The target is the bacterial DNA polymerase III subunit psi.

Target sequence: MNKYLHAMGIELWRSRQDSPSQVPFMLLVPDADERVLQHPLVLKVLALLGLEAGQCSVGNRPVAGQEVIWNMFPEPVEGAWLHSSQPAQLMSGSEGKRALWQQIWHRLEAK

Starting nanobody, numbered sequentially rather than by an antibody scheme: QWQLVESGGGLVQAGGSLRLSCTASGFTLIDAIMGWYRQTAGNEREWVAFIAMGGITEYADSVKGRFTISRDNAKNTVYLQMNSLKPEDTAVYYCLAYDVIDGRRVDYWGQGTPVTVSS

The predicted pose of the binder on its target:
Amino acid sequence: MNKYLHAMGIELWRSRQDSPSQVPFMLLVPDADERVLQHPLVLKVLALLGLEAGQCSVGNRPVAGQEVIWNMFPEPVEGAWLHSSQPAQLMSGSEGKRALWQQIWHRLEAK
Amino acid sequence: QWQLVESGGGLVQAGGSLRLSCTASGFTLIDAIMGWYRQTAGNEREWVAFIAMGGITEYADSVKGRFTISRDNAKNTVYLQMNSLKPEDTAVYYCLAYDVIDGRRVDYWGQGTPVTVSS
């Protein structure tokens, strides 16, 4: 962070729409497209986990202080709650959906 | 009121079959995730199978190939067809459903139906 706090007005304004540091949870998405938080499948999954889109940010790398709940990169991320491909790829077949629903079910089941 | 009602349990010989039913009462489960778990006395619950949106199904390894889960939306019912039953399948079988209403998760629980498989 700039020590002179010039970022207080400018950097904070520029990152306000992304506000990833202001929310507790993060989705790791290769293209970092915030519109993933408007996808019907994503919204349903978040609701099943007890979360709202407003509690989540989208990014392409982990941010300190945020818990990665959903990793959409091919590489594993330690501690992520869910792992899948992006929604567009998920909607094109059943195998990715099956793997995703299996993770969700087990997380909901005896918890 | 709103509830899940299981039926179809009972006593059956090893190698036999049973069909469990889980019917939603007082609401419609079109997009719910539904499934079964089972519990023996003194043991933790064991997941058995689920059916999710789009008809996606999955099974525990211990029952794969022998059990089939299916859904009839017109009857608000999920079925568990259990074939080639073994004594280790003896348990109380519980139906669960998870849905989202007004952006919030809603959980539905059955009371359980006992299944006994005699050797």
């Amino acid at each position: 962070m700039n020590k002179y706090l010039h970022a207080m007005g400018i950097e904070l304004w520029r990152s306000r729409q992304d506000s990833p540091s202001q929310v507790p949870f993060m989705l790791l998405v290769p293209d970092a497209d915030e519109r993933v938080l408007q996808h019907p499948l994503v919204l349903k999954v978040l609701a099943l986990l007890g979360l709202e889109a407003g509690q989540c940010s989208v990014g392409n790398r982990p941010v300190a202080g945020q818990e990665v709940i959903w990793n959409m990169f091919p590489e594993p991320v330690e501690g992520a709650w869910l792992h899948s491909s992006q929604p567009a790829q998920l909607m094109s077949g059943s195998e990715g959906k099956r793997a995703l629903w299996q993770q969700i079910w087990h997380r909901l089941e005896a918890k | 009121q709103w509830q899940l009602v299981e039926s179809g349990g009972g006593l059956v010989q090893a190698g036999g079959s049973l069909r469990l039913s889980c019917t939603a009462s007082g609401f419609t489960l079109i997009d719910a995730i539904m499934g079964w778990y089972r519990q023996t006395a003194g043991n933790e619950r064991e997941w058995v199978a689920f059916i999710a949106m789009g008809g996606i199904t999955e099974y525990a390894d211990s029952v794969k190939g022998r059990f089939t889960i299916s859904r009839d939306n017109a009857k608000n019912t999920v079925y568990l067809q259990m074939n080639s039953l073994k004594p280790e399948d003896t348990a109380v079988y519980y139906c669960l459903a998870y849905d989202v209403i007004d952006g919030r998760r809603v959980d539905y629980w059955g009371q359980g139906t006992p299944v006994t498989v005699s050797s």

All structures here are computed models, and the binding outcomes drawn from them are predictions, not measurements.

The first design carries G35L, at a CDR1 glycine that only grazes target W105. Given this swap, the model expects greatly diminished binding compared with the starting nanobody, which remains the current lead. The variant cannot be placed on the target with confidence. Glycine has no side chain, and there may simply be no room for a leucine here.

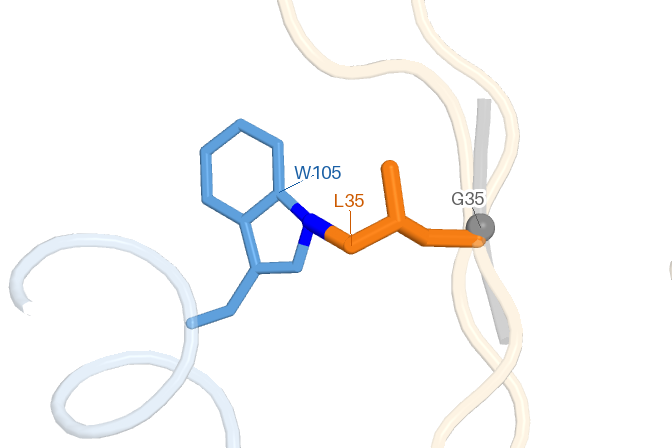
G35L near target W105, with the old residue in gray, the new side chain in orange and target residues in blue. Only one of the repeated predictions is pictured each time, with dashes for its possible hydrogen bonds; only those that persist from model to model count as bonds in the text.

I56K replaces a CDR2 isoleucine that rests against target S94, K97, R98 and W101. Predicted engagement of the target wanes sharply. No reliable complex emerges, probably because the swap trades a hydrophobic contact for a positive charge beside the target's own lysine and arginine.

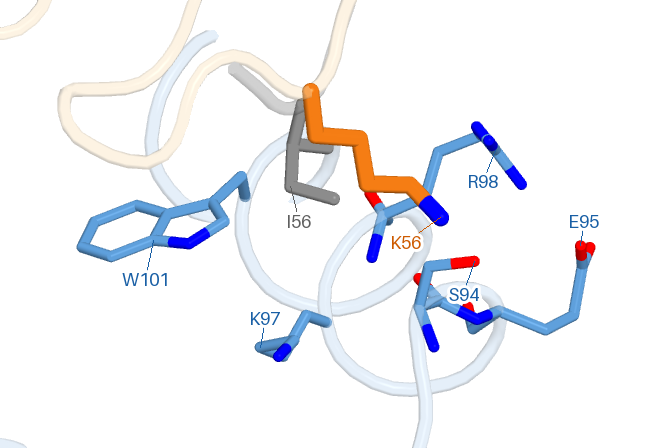
I56K laid onto the earlier pose, with target S94, K97, R98 and W101.

A52F enlarges a CDR2 alanine that sits against target W101. The computed consequence for complex formation is a large loss. The model finds no convincing fit, which suggests that a methyl group fills the space beside the tryptophan and a phenyl ring crowds it.

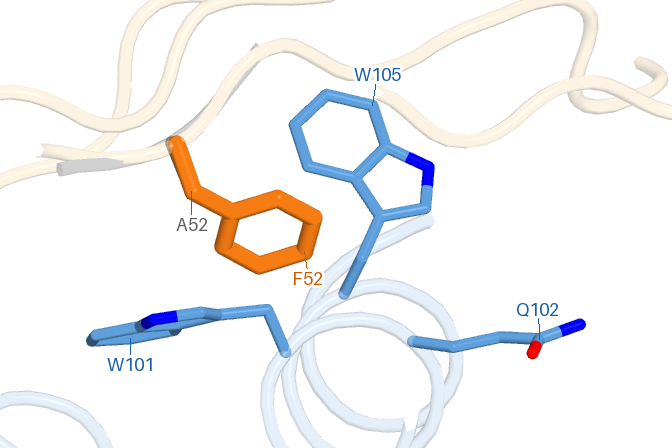
A52F overlaid on the earlier pose, beside target W101, Q102 and W105.

D99F changes the CDR3 aspartate that forms a salt bridge with target K44. Following this swap, the target is expected to be bound far less well than by the current lead. The variant's placement is uncertain. Phenylalanine cannot pair with the lysine's charge, so losing the bridge is a likely cause.

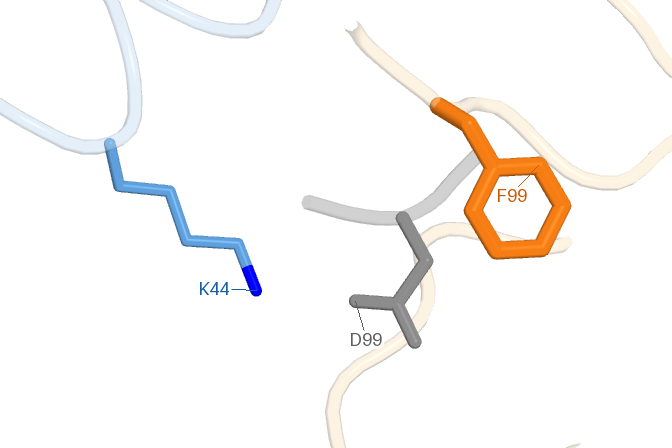
D99F and target K44, shown in the earlier pose.

G103L adds a side chain to a CDR3 glycine that lightly brushes target A47. Given G103L, the model expects much weaker binding and offers no dependable arrangement of the pair. The loop may need a backbone shape that glycine adopts more easily than other residues do.

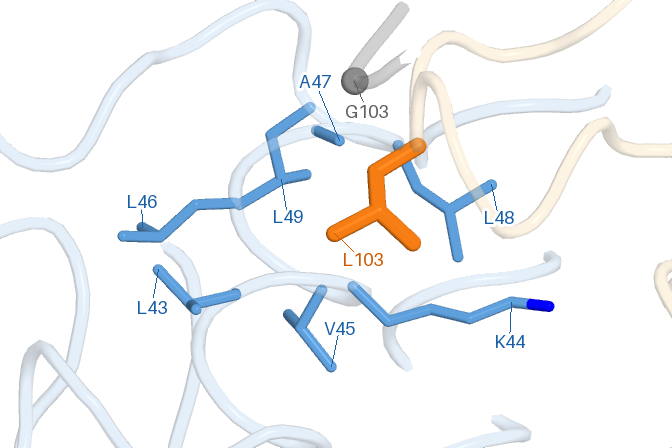
G103L laid onto the earlier pose, along target residues L43 to L49.

F50K replaces the CDR2 phenylalanine whose ring lies against target W101, Q102 and W105. Modelled engagement falls steeply, and the variant has no well-defined binding position. A flexible, charged lysine is presumably a poor substitute for a flat, nonpolar ring next to the tryptophans.

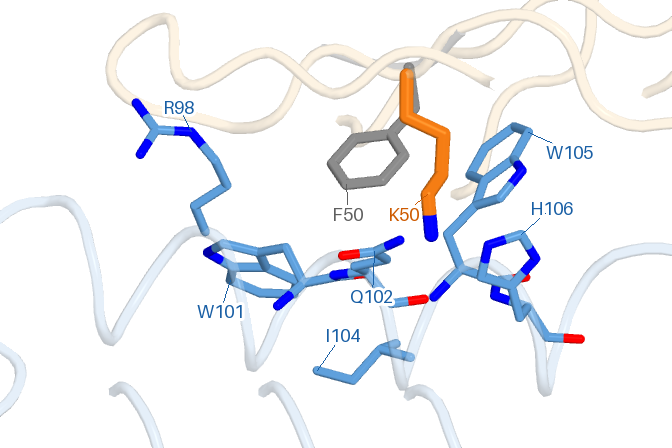
F50K overlaid on the earlier pose, among target residues including W101, Q102 and W105.

E58V alters a CDR2 glutamate in contact with target R98 and Q102. The predicted effect on complex formation is a heavy loss. There is no trustworthy structure to inspect, but both target neighbors are polar, and valine's inability to form side-chain hydrogen bonds may count against it.

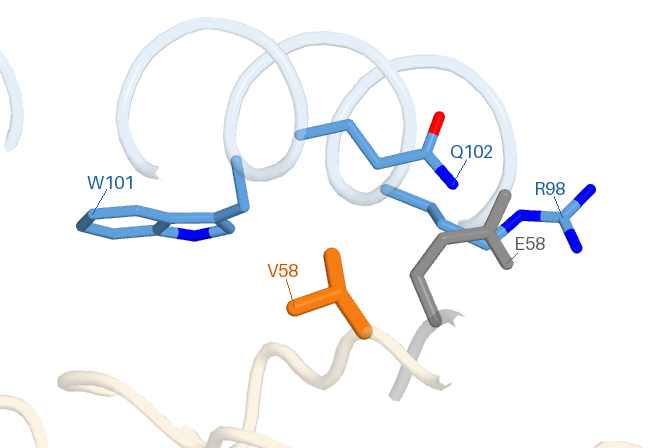
E58V with target R98, W101 and Q102.

R105V shortens the CDR3 arginine that lies along target L48 and L108 and hydrogen-bonds to the backbone of that L48. Following R105V, the target is predicted to be bound less well than by the current lead, though the drop is smaller than for the preceding swaps. The pose is unresolved. Valine cannot make the same hydrogen bond and probably lacks the reach to cover both leucines.

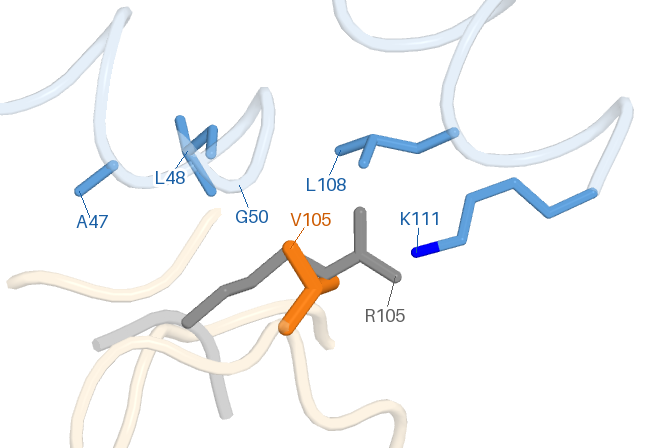
R105V with target A47, L48, G50, L108 and K111.

V100Y changes a CDR3 valine nestled against target K44, A47 and L48. Given this swap, expected binding is severely diminished. The model does not settle on a complex, perhaps because a spot that suits a compact hydrophobic residue cannot take a tyrosine ring.

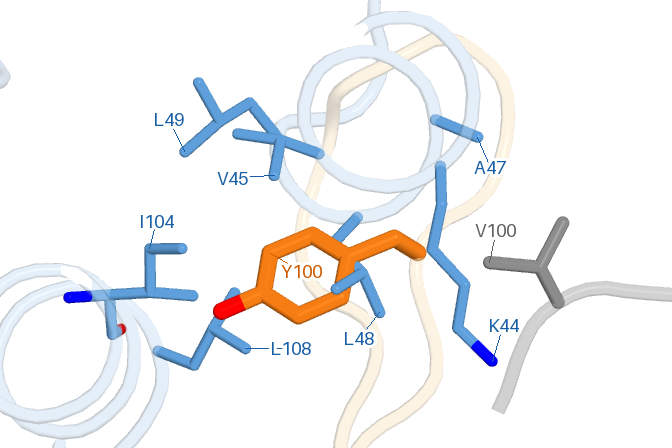
V100Y laid onto the earlier pose, near target K44, A47, L48 and L108.

I33G removes the CDR1 side chain that leans on target W101 and W105. Computed engagement wanes greatly, so the starting nanobody is still the current lead. No credible pose is found. Glycine would leave a gap against the tryptophans and might also loosen the loop.

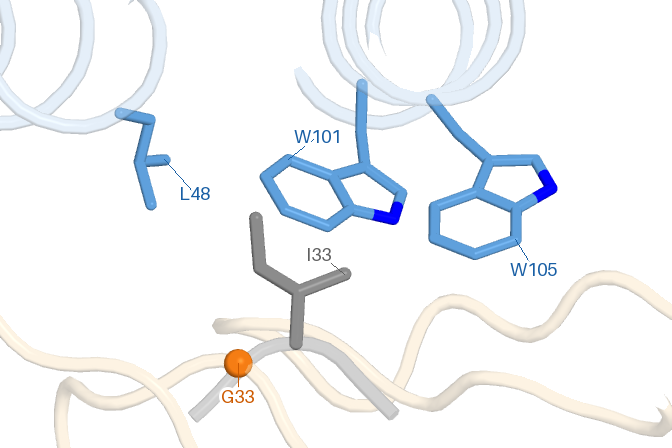
I33G facing target L48, W101 and W105.

M34V changes the neighboring CDR1 methionine, which has only marginal contact with target W105. The predicted consequence for complex formation is a gain, and this design becomes the current lead. The valine is just as peripheral, so the contacts do not explain the result. This position usually points into a nanobody's core, where valine might support the loop better.

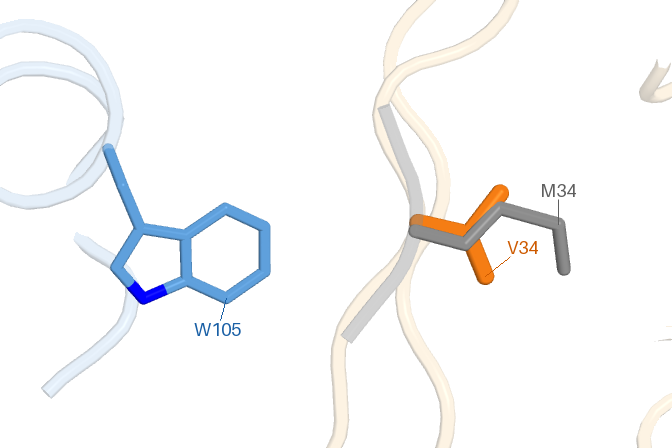
M34V near target W105.

F50M, made with M34V in place, returns to the CDR2 ring that meets target W101, Q102 and W105. Following this swap, the target is expected to be bound much more poorly than by the current lead. Methionine still reaches both tryptophans but loses target Q102, which binder E58 picks up. Taken with F50K, this suggests that hydrophobicity alone is insufficient and the aromatic ring itself matters.

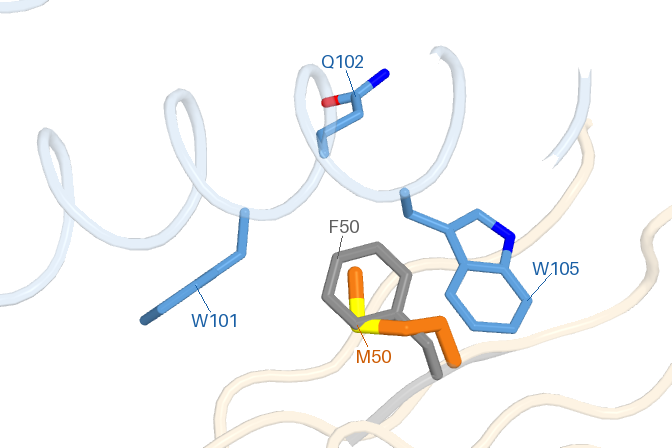
F50M against target W101, Q102 and W105.

V34D puts an aspartate in place of the new CDR1 valine, at the fringe of target W105. Given V34D, the model expects far weaker binding, and the valine stays. The variant has no reliable pose. If this side chain does face inward, a buried charge would disturb the fold beneath the loop.

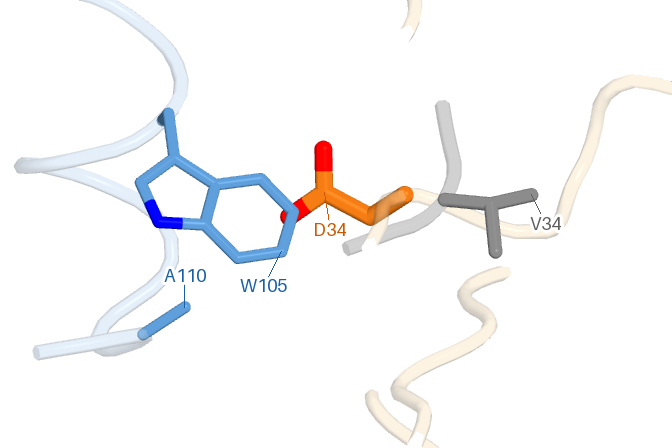
V34D overlaid on the earlier pose, with target W105 and A110.

V100Y is now tried on the M34V background, again replacing the CDR3 valine that contacts target K44, A47 and L48. Predicted engagement drops far below that of the current lead. As before, no convincing complex forms in the model, consistent with tyrosine being too bulky on either background.

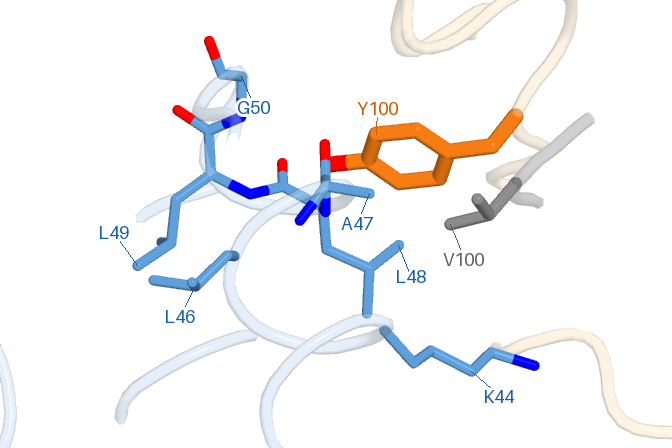
V100Y laid onto the earlier pose, beside target K44, A47 and L48.

I33L exchanges the CDR1 isoleucine touching target W101 and W105 for its isomer. The computed result for complex formation is a gain, making M34V+I33L the current lead. Leucine keeps both tryptophan contacts, and binder framework residue R45 gains a salt bridge with target E109. Together with I33G, this implies that hydrophobic bulk is needed here, and leucine's different branching may let the nanobody seat more favorably.

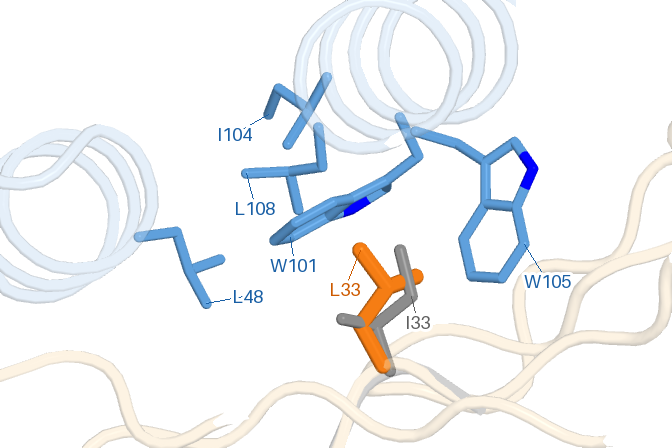
I33L with target L48, W101, I104, W105 and L108.

E58N replaces the CDR2 glutamate, which in the current lead rests against target R98. Following this swap, the target is predicted to be bound better, and I33L+M34V+E58N becomes the current lead. Asparagine keeps the arginine contact and adds a hydrogen bond to target Q102, while binder framework residue W47 trades its contact with target H106 for one with that same glutamine. Since valine fares badly here, the benefit probably comes from the polar amide rather than merely from removing the charge.

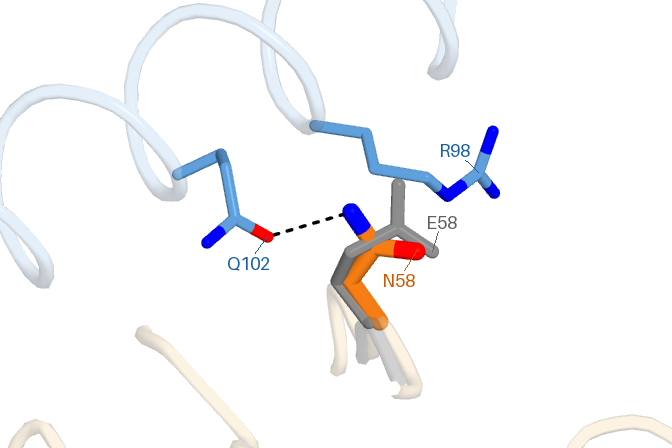
E58N beside target R98 and Q102.

G103Y places a tyrosine at the CDR3 glycine that skims target A47. Given G103Y, the model expects strongly diminished binding, so the swap is not kept. The tyrosine makes hardly any contact itself, while binder R45 loses its salt bridge to target E109 and binder W47 loses touch with target Q102. As with G103L, replacing the glycine may reshape the loop and disturb how the whole nanobody sits.

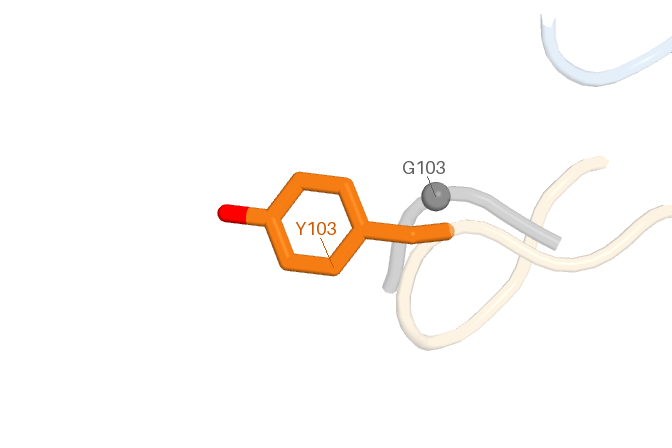
G103Y with the old binder laid onto the new pose and no target residue close enough to be drawn.

The best design overall is I33L+M34V+E58N. Its interface is modelled with confidence, and its predicted binding is far better than that of the starting nanobody.

Final sequence: QWQLVESGGGLVQAGGSLRLSCTASGFTLIDALVGWYRQTAGNEREWVAFIAMGGITNYADSVKGRFTISRDNAKNTVYLQMNSLKPEDTAVYYCLAYDVIDGRRVDYWGQGTPVTVSS

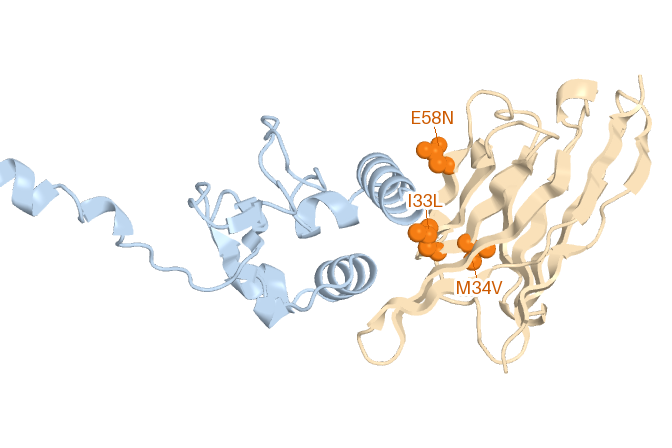
The whole final complex, with the target in pale blue, the binder in pale orange and the side chains that differ from the start as orange spheres.

The predictions favor a binder that covers the target's helical W101 and W105 with closely fitted hydrophobic side chains: leucine at binder position 33, an aromatic ring at 50, a small residue at 52 and an aliphatic one at 56. Binder W47, M53, L96 and Y98 also line this patch, though none is varied here. Toward target A47 and L48, a compact valine is preferred over tyrosine at binder position 100.

Around that center, the models favor matched polar partners: binder N58 for target Q102, binder D99 for target K44, and binder R105 for the backbone of target L48. The best design also pairs binder R45 with target E109, while the backbones of binder D31 and T57 hydrogen-bond to target K44 and R98, respectively.

Binder positions with little direct contact matter too, with valine favored at 34 and glycine at 35 and 103. The predictions argue against added bulk at 35, 52, 100 or 103, lysine at 50 or 56, and aspartate at 34. They also disfavor giving up the side chain at 33 or the ring at 50, and putting nonpolar residues at 58, 99 or 105.